# Mutations in an antibody Fv modelled against proteasome assembly chaperone 3

The target was proteasome assembly chaperone 3 from Nitrososphaerota, possibly a single domain of it: MSSSDHRTIAVETENRKFDVKILKYENAFFISISEGPSRLGGMIISIGSGPSPSSSEIIPTRQDSLFLKLISQKMASEIRGLCIVSLSVQHELGAGPSKVLIEKITEAIRS

Starting Fv, numbered sequentially along each chain: VH: EVQLVESGGGLVKPGGSLRLSCAASGFTFSNKYMNWVRQAPGKGLEWVGRIKDKASGYPTDYAAPVKGRFTISRDDSKNTLYLQMNSLKSEDTAVYYCTTDLGNPFSDDDREYWGQGTLVTVSS VL: QSVLTQPPSVSGAPGQRVTISCTGSSSLIALFTTIYWYQQLPGTAPKLIIYGDYKRPSGVPDRFSASKSGPSASLAITGLQAEDEADYYCQSPDISNLDTVVFGTGTKVTVL

The predicted pose of the binder on its target:
Amino acid sequence: MSSSDHRTIAVETENRKFDVKILKYENAFFISISEGPSRLGGMIISIGSGPSPSSSEIIPTRQDSLFLKLISQKMASEIRGLCIVSLSVQHELGAGPSKVLIEKITEAIRS
Amino acid sequence: EVQLVESGGGLVKPGGSLRLSCAASGFTFSNKYMNWVRQAPGKGLEWVGRIKDKASGYPTDYAAPVKGRFTISRDDSKNTLYLQMNSLKSEDTAVYYCTTDLGNPFSDDDREYWGQGTLVTVSS
Amino acid sequence: QSVLTQPPSVSGAPGQRVTISCTGSSSLIALFTTIYWYQQLPGTAPKLIIYGDYKRPSGVPDRFSASKSGPSASLAITGLQAEDEADYYCQSPDISNLDTVVFGTGTKVTVL
């Protein structure tokens, strides 16, 4: 678990490559997911105060808004705190890449 | 000592209204999300709705069966949670609990608290 | 409103292991929602025993454990004791509206 305060992981799936940066605080995560250029994109914050989490859009987006809500709520619940997620991709993720991203990010956070 | 004490339950006819209160003490009320959960006699738990904290601006969300009929509010100056129930139906008969969510990232209080419940009976 | 299905009852002798399933839909949304577990002793308010799919609050014995695999969650009670006789509920965000939550159908645990 060395370097647990920040992680950079690469996720490849379905001929797409995503760079994921994870910054961990005692009570929070900041996660950025980019495809191609290292950019921030659609952005959401979630608070994991039990089974009724709270999400708010920081930078609204129509693309992948459900993915952003799901991953930010899951990670906020994991830390019992808050999670900010940014997503910058060239086209929508789809079910396959979404599943792989959540699995890899969850694995990285729990290691 | 933490306490959540519900009051205002009773017998009411279908179509009537009732207002429940939940008095809180022993924790920082304004920092907690507050929920109503109900349980019909001999049945399972059913989440009714939630009101978030002051920092969030007090947004509310409701379970589908009560949306449009029930309104959750809170008065942080009185440490009190409210449930206004309108257009009551026989299926609203239940024990109503007030509860908190788990802690938030800005609080040392990370416990979930439950009241003892108040009975609402909707019957002709 | 989504449904979290639990068996109506399970039973075991003292010292045995029992498990309680909690199954939602197999949608992408259900794969990533977080599960909480509650114990309700007869005549009392519910008590949280598992949060965050697998974590125990302080004071909950380690003979209670839980896991989640996709849309299916499981609570296990090992070393079953008479005081474990209670109703058990899972809970998660409602997959049809993530701003709301749903309880499971509930499971009565009987100690033989």
């Amino acid at each position: 678990m060395s370097s647990s305060d920040h992680r950079t992981i690469a996720v490849e799936t379905e001929n797409r490559k995503f760079d994921v940066k994870i910054l961990k605080y005692e009570n929070a995560f900041f996660i950025s997911i980019s495809e191609g250029p290292s950019r921030l994109g659609g952005m959401i914050i979630s608070i994991g105060s039990g089974p009724s989490p709270s999400s708010s859009e920081i930078i609204p987006t129509r693309q992948d808004s459900l993915f952003l809500k799901l991953i930010s709520q899951k990670m906020a619940s994991e830390i019992r705190g808050l999670c900010i997620v940014s997503l910058s991709v060239q086209h929508e993720l789809g079910a396959g890449p979404s599943k792989v991203l959540i699995e890899k990010i969850t694995e990285a956070i729990r290691s | 000592e933490v306490q959540l004490v519900e009051s205002g339950g009773g017998l009411v006819k279908p179509g009537g209204s009732l207002r429940l209160s939940c008095a809180a003490s022993g924790f920082t009320f304004s920092n907690k999300y507050m929920n109503w959960v109900r349980q019909a006699p001999g049945k399972g738990l059913e989440w009714v709705g939630r009101i978030k904290d002051k920092a969030s601006g007090y947004p509310t969300d409701y379970a589908a069966p009560v949306k449009g009929r029930f309104t959750i509010s809170r008065d942080d100056s009185k440490n009190t949670l409210y449930l206004q129930m309108n257009s009551l139906k026989s299926e609203d008969t239940a024990v109503y609990y007030c509860t908190t969510d788990l802690g938030n990232p800005f609080s040392d209080d990370d416990r979930e608290y439950w009241g003892q419940g108040t009975l609402v009976t909707v019957s002709s | 409103q989504s449904v979290l299905t639990q068996p109506p009852s399970v039973s075991g002798a003292p010292g045995q292991r029992v498990t309680i399933s909690c199954t939602g839909s197999s949608s992408l949304i259900a794969l990533f929602t977080t599960i909480y577990w509650y114990q309700q002793l007869p005549g009392t308010a519910p008590k949280l025993i598992i949060y965050g799919d697998y974590k125990r609050p302080s004071g909950v014995p380690d003979r209670f454990s839980a896991s989640k695999s996709g849309p299916s969650a499981s609570l296990a009670i090992t070393g079953l004791q008479a005081e474990d006789e209670a109703d058990y509920y899972c809970q998660s965000p409602d997959i049809s509206n993530l701003d709301t939550v749903v309880f499971g159908t509930g499971t009565k645990v009987t100690v033989l």

All structures and effects here were computed, and none rests on a binding measurement.

## Heavy Asn35→Gln, light Phe32→Tyr and Tyr51→Gln

Together, these mutations were predicted to diminish binding sharply relative to the starting design, the first incumbent. Light Phe32 had packed against target Ile102 and light Tyr51 against target Arg80, while heavy Asn35 had grazed target Ser52. The mutant could not be placed reliably, leaving the cause unresolved.

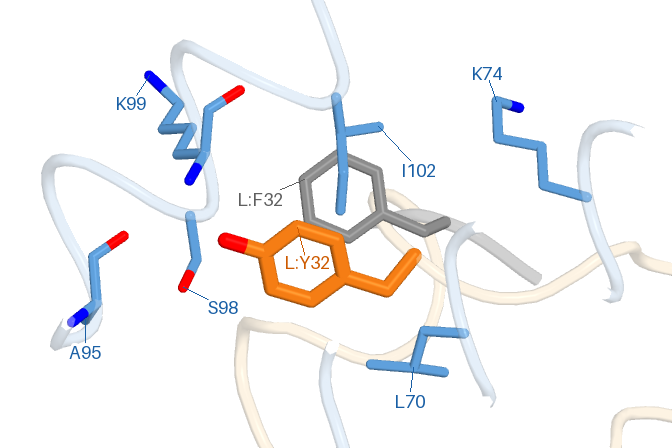
Light Phe32→Tyr near target Leu70, Lys99 and Ile102, with the old side chain gray, the new one orange and target residues blue. Dashes in these pictures mark polar contacts in a single prediction; the text counts only contacts that most of the models share.

## Light Tyr36→Val

This CDR-L1 mutation was predicted to diminish binding. Tyrosine had rested on target loop residues Gly50 and Pro51, whereas valine made no lasting contact, probably because it was too short. Heavy Lys52 also left target Ser54 for the Ser55 backbone. The incumbent stayed.

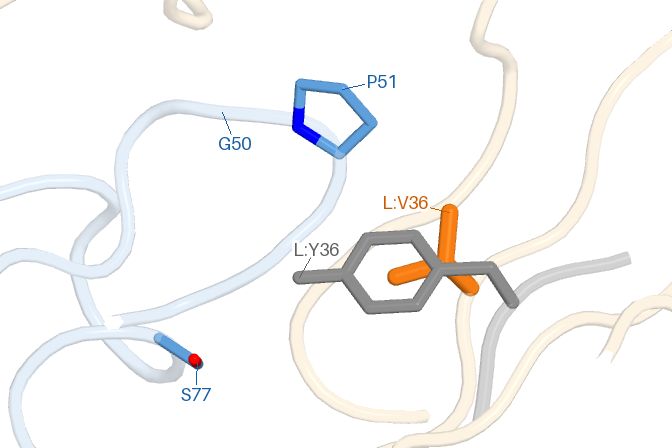
Light Tyr36→Val beside target Gly50, Pro51 and Ser77.

## Heavy Asp110→Glu, light Tyr36→Leu and Gln91→Phe

A large drop in binding was predicted, and the mutant was discarded. Heavy Asp110 had formed a salt bridge and a backbone hydrogen bond with target Arg80, and both light residues had touched target Pro51. Although glutamate kept the charge, no dependable complex emerged to show which change mattered.

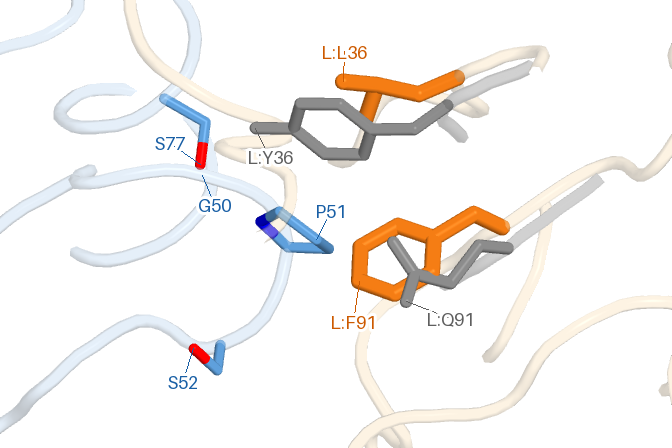
Light Tyr36→Leu and Gln91→Phe near target Gly50 and Pro51, overlaid on the incumbent's pose.

## Heavy Asp110→Tyr, light Leu31→Trp and Thr34→Ser

This combination was predicted to diminish binding greatly and was rejected. It removed the charge paired with target Arg80, enlarged the residue against target Lys99 and trimmed the one against target Ser77. Lost charge pairing or crowding were plausible causes, but the pose was too uncertain to tell.

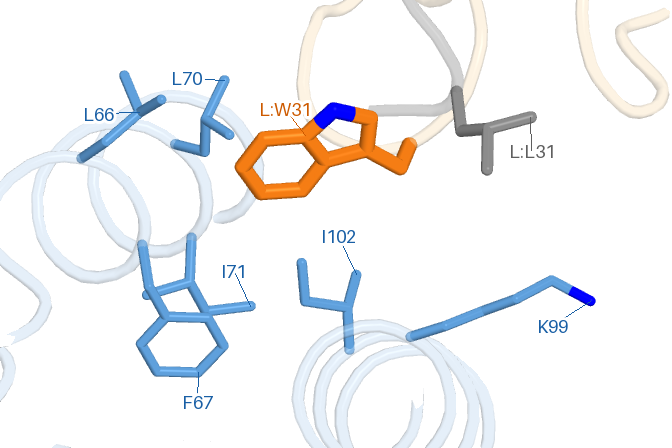
Light Leu31→Trp near target Leu70, Lys99 and Ile102, overlaid on the incumbent's pose.

## Heavy Lys52→Gly and Leu102→Glu, light Tyr36→Thr

The incumbent held, as these mutations were predicted to diminish binding. Heavy Gly52 lost lysine's hydrogen bond to target Ser54, and light Thr36 lost the packing on target Gly50 and Pro51. Heavy Glu102 only brushed target Arg80, where leucine had packed. A new salt bridge from heavy Glu112 to that arginine apparently did not compensate.

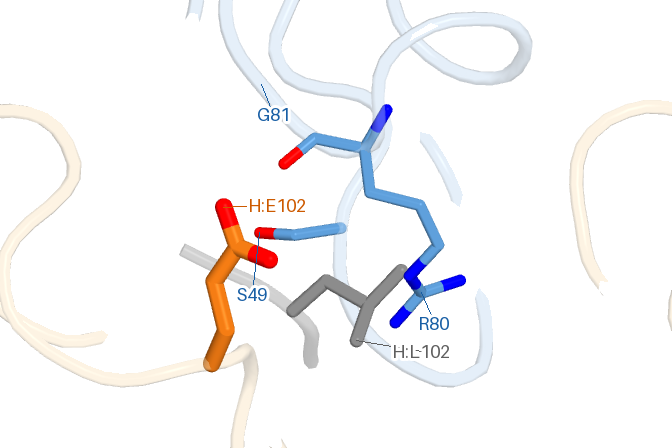
Heavy Leu102→Glu near target Ser49, Arg80 and Gly81, with the old binder overlaid on the new pose.

## Heavy Asn35→Tyr, light Tyr51→Asn and Tyr54→Ile

Predicted binding fell steeply, so none of these was kept. Light Tyr51 had lain against target Arg80, and light Tyr54 had hydrogen-bonded to target Glu78 and packed on Arg110. Tyrosine's flat ring suits arginine, so losing both may have hurt, as may the added bulk at heavy 35. No credible pose was available to check.

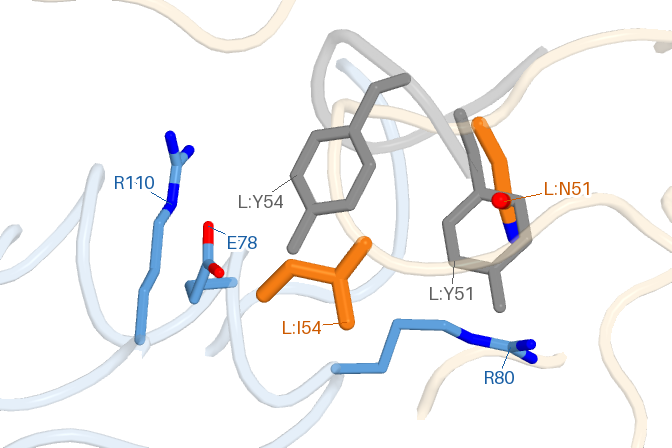
Light Tyr54→Ile and Tyr51→Asn near target Glu78, Arg80 and Arg110, overlaid on the incumbent's pose.

## Heavy Leu102→Ile and Asn104→Val, light Thr34→Ser

These mutations were predicted to boost binding, and the mutant became the incumbent. In CDR-H3, Val104 packed against target Ser49, Arg80 and Gly81, where asparagine had made no stable contact. Heavy Ile102 gave up leucine's packing on target Arg80, and light Ser34 only skimmed target Ser77. Light Tyr36 gained a hydrogen bond to the target Gly48 backbone. A small nonpolar group may suit these loops, but valine's contribution was not isolated.

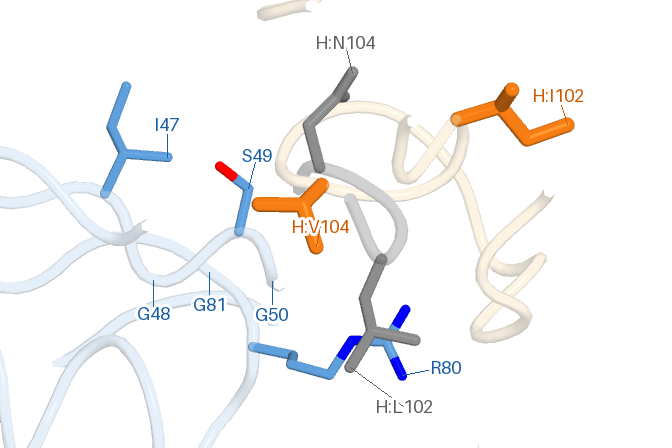
Heavy Asn104→Val and Leu102→Ile near target Ser49, Arg80 and Gly81.

## Heavy Val104→Asn and Phe106→Tyr, light Pro93→Ala

Against the new incumbent, this mutant was predicted to diminish binding severely and was dropped. Heavy Phe106 had lacked persistent contacts, and light Pro93 had only grazed target Pro53 and Gln73. Reverting heavy Val104 removed the best-engaged side chain of the three, a possible cause that the unreliable pose could not confirm.

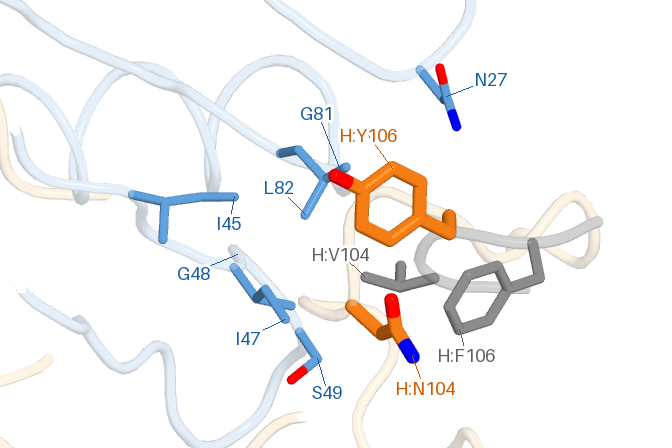
Heavy Val104→Asn and Phe106→Tyr near target Asn27, Ile47 and Gly81, overlaid on the incumbent's pose.

## Light Ile95→Pro

Proline at this CDR-L3 position was predicted to boost binding and was carried forward. Isoleucine had packed on target Leu70, yet proline made no sustained contact, so local packing did not explain the gain. It may have stiffened or reshaped the loop. Elsewhere, light Leu28 replaced light Leu31 against target Lys99, and light Phe32 reached target Glu103.

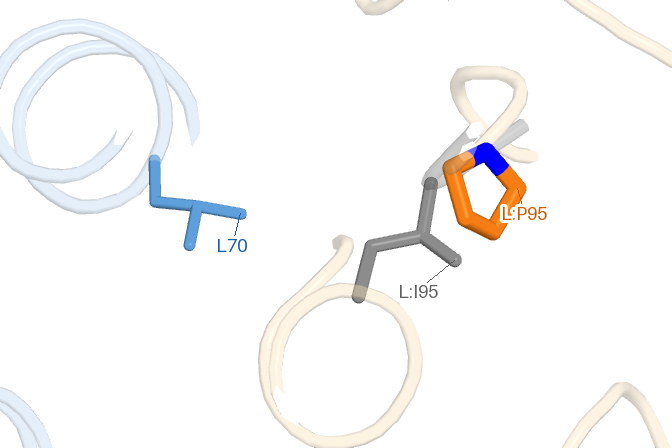
Light Ile95→Pro beside target Leu70.

## Heavy Asn35→Asp and Phe106→Tyr, light Tyr51→Gly

This set was predicted to diminish binding substantially, leaving the incumbent in place. Heavy Asn35 by now packed on target Pro51 and hydrogen-bonded to Ser52. Aspartate introduced a charge there, while light Gly51 removed the ring against target Arg80. Either could have been costly, but the mutant had no trustworthy pose.

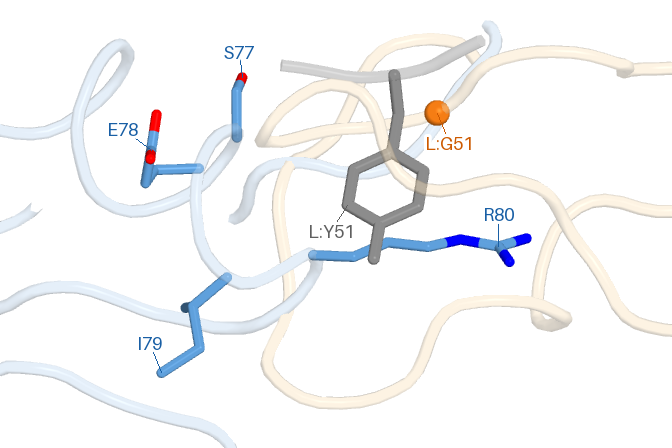
Light Tyr51→Gly near target Glu78 and Arg80, overlaid on the incumbent's pose.

## Heavy Ile102→Arg and Phe106→Tyr, light Asp99→Thr

The mutations were predicted to diminish binding and were not retained. Heavy Arg102 packed on target Arg80 and hydrogen-bonded to its backbone, where isoleucine had made only glancing contact, and heavy Tyr106 brushed target Asn27. Light Thr99, however, lost the salt bridge to target Lys69. That loss, or the meeting of two positive charges, may have outweighed the gains.

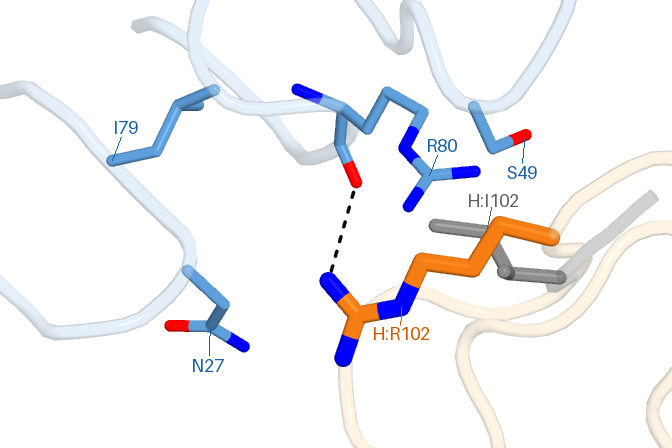
Heavy Ile102→Arg near target Ser49 and Arg80, with the old binder overlaid on the new pose.

## Light Tyr36→Ser, Gly52→Leu and Leu98→His

Binding was predicted to diminish markedly, and the incumbent remained. Light Ser36 lost tyrosine's loop packing and its hydrogen bonds to target Gly48 and Ser77. Light His98 still touched target Leu70 but no longer held Lys69 or Gln73, while light Leu52 gained packing on target Ser77. The pose shifted, perhaps because the tyrosine had anchored it.

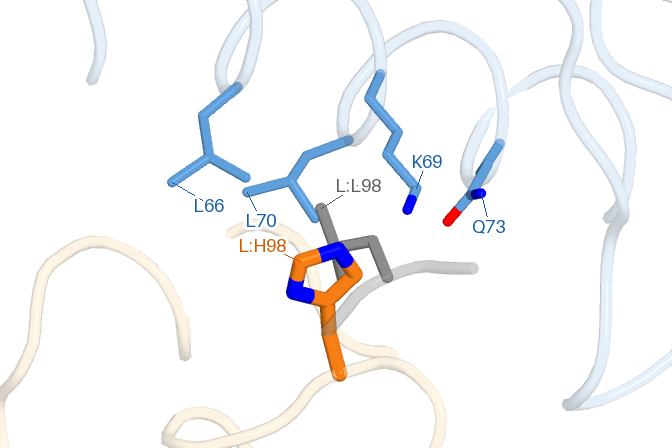
Light Leu98→His beside target Leu66, Lys69, Leu70 and Gln73.

## Heavy Ile102→Thr, light Pro57→His and Leu98→Asn

This mutant was set aside after a large predicted loss of binding. Heavy Thr102 and light His57 made new hydrogen bonds to target Ser49 and Arg80, respectively. Light Asn98 lost leucine's packing on target Lys69 and Leu70 and its backbone bond to Gln73. The added polar contacts probably could not replace nonpolar cover on this helix.

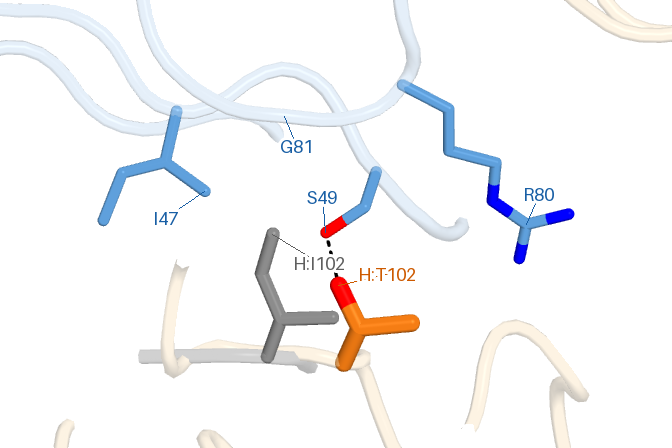
Heavy Ile102→Thr near target Ile47, Ser49, Arg80 and Gly81.

## Heavy Pro105→Val and Arg111→Glu, light Pro57→Leu

These mutations were predicted to boost binding and were adopted. Light Leu57, in CDR-L2, packed against target Arg80, which proline had only grazed. Neither heavy position held a steady contact immediately before or after. Nearby, heavy Asp101 gained packing on target Ile47 and Gly50, and heavy Val104 on target Ile45, although light Tyr36 lost some packing. A reshaped CDR-H3 may have contributed, but the effects were not separable.

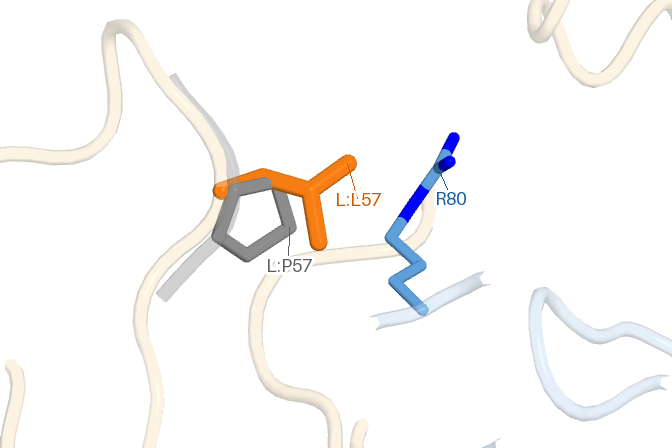
Light Pro57→Leu beside target Arg80.

## The resulting design and the target's preferences

The last mutant was the best overall, with a confidently modelled interface and far stronger predicted binding than the start. It carried heavy Leu102→Ile, Asn104→Val, Pro105→Val and Arg111→Glu, and light Thr34→Ser, Pro57→Leu and Ile95→Pro.

Final sequence: VH: EVQLVESGGGLVKPGGSLRLSCAASGFTFSNKYMNWVRQAPGKGLEWVGRIKDKASGYPTDYAAPVKGRFTISRDDSKNTLYLQMNSLKSEDTAVYYCTTDIGVVFSDDDEEYWGQGTLVTVSS VL: QSVLTQPPSVSGAPGQRVTISCTGSSSLIALFTSIYWYQQLPGTAPKLIIYGDYKRLSGVPDRFSASKSGPSASLAITGLQAEDEADYYCQSPDPSNLDTVVFGTGTKVTVL

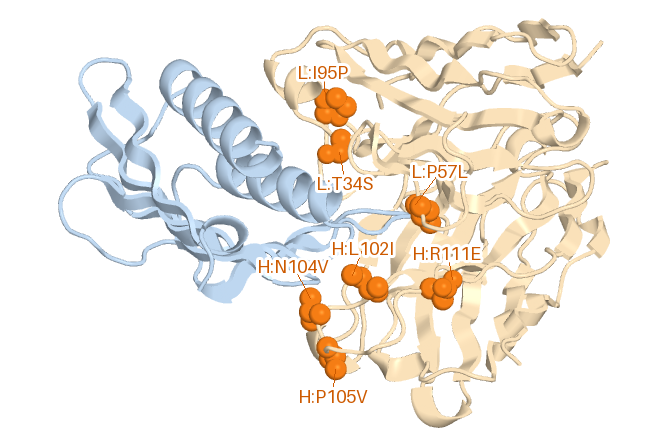
The final complex, with the target pale blue, the binder pale orange and side chains differing from the start as orange spheres.

The predictions favored tyrosine at light 36, spanning the target's Gly48–Pro53 loop and Ser77. Every mutant with a smaller residue there fared worse, including the single valine mutation. Target Arg80 was best served by the acid of heavy Asp110 plus packing from light Tyr51 and Leu57. Branched nonpolar residues at heavy 102 and 104 ultimately covered target Ile47 and Ile45, while polar heavy Asn35 and Lys52 hydrogen-bonded to target Ser52, Ser55 and Ser56.

On the target's helices, the models favored nonpolar light Leu98 against Leu66 and Leu70, acidic light Asp99 against Lys69, and aromatic light Phe32 and Tyr54 against Ile102 and Arg110, respectively. Proline was preferred to isoleucine at light 95 despite making no steady contact.

The predictions argued against shrinking light Tyr36. They also disfavored polar residues at light 98 and heavy 102, removing the acids at heavy 110 or light 99, and replacing light Tyr51 or heavy Asn35, although these changes were seen only in combinations.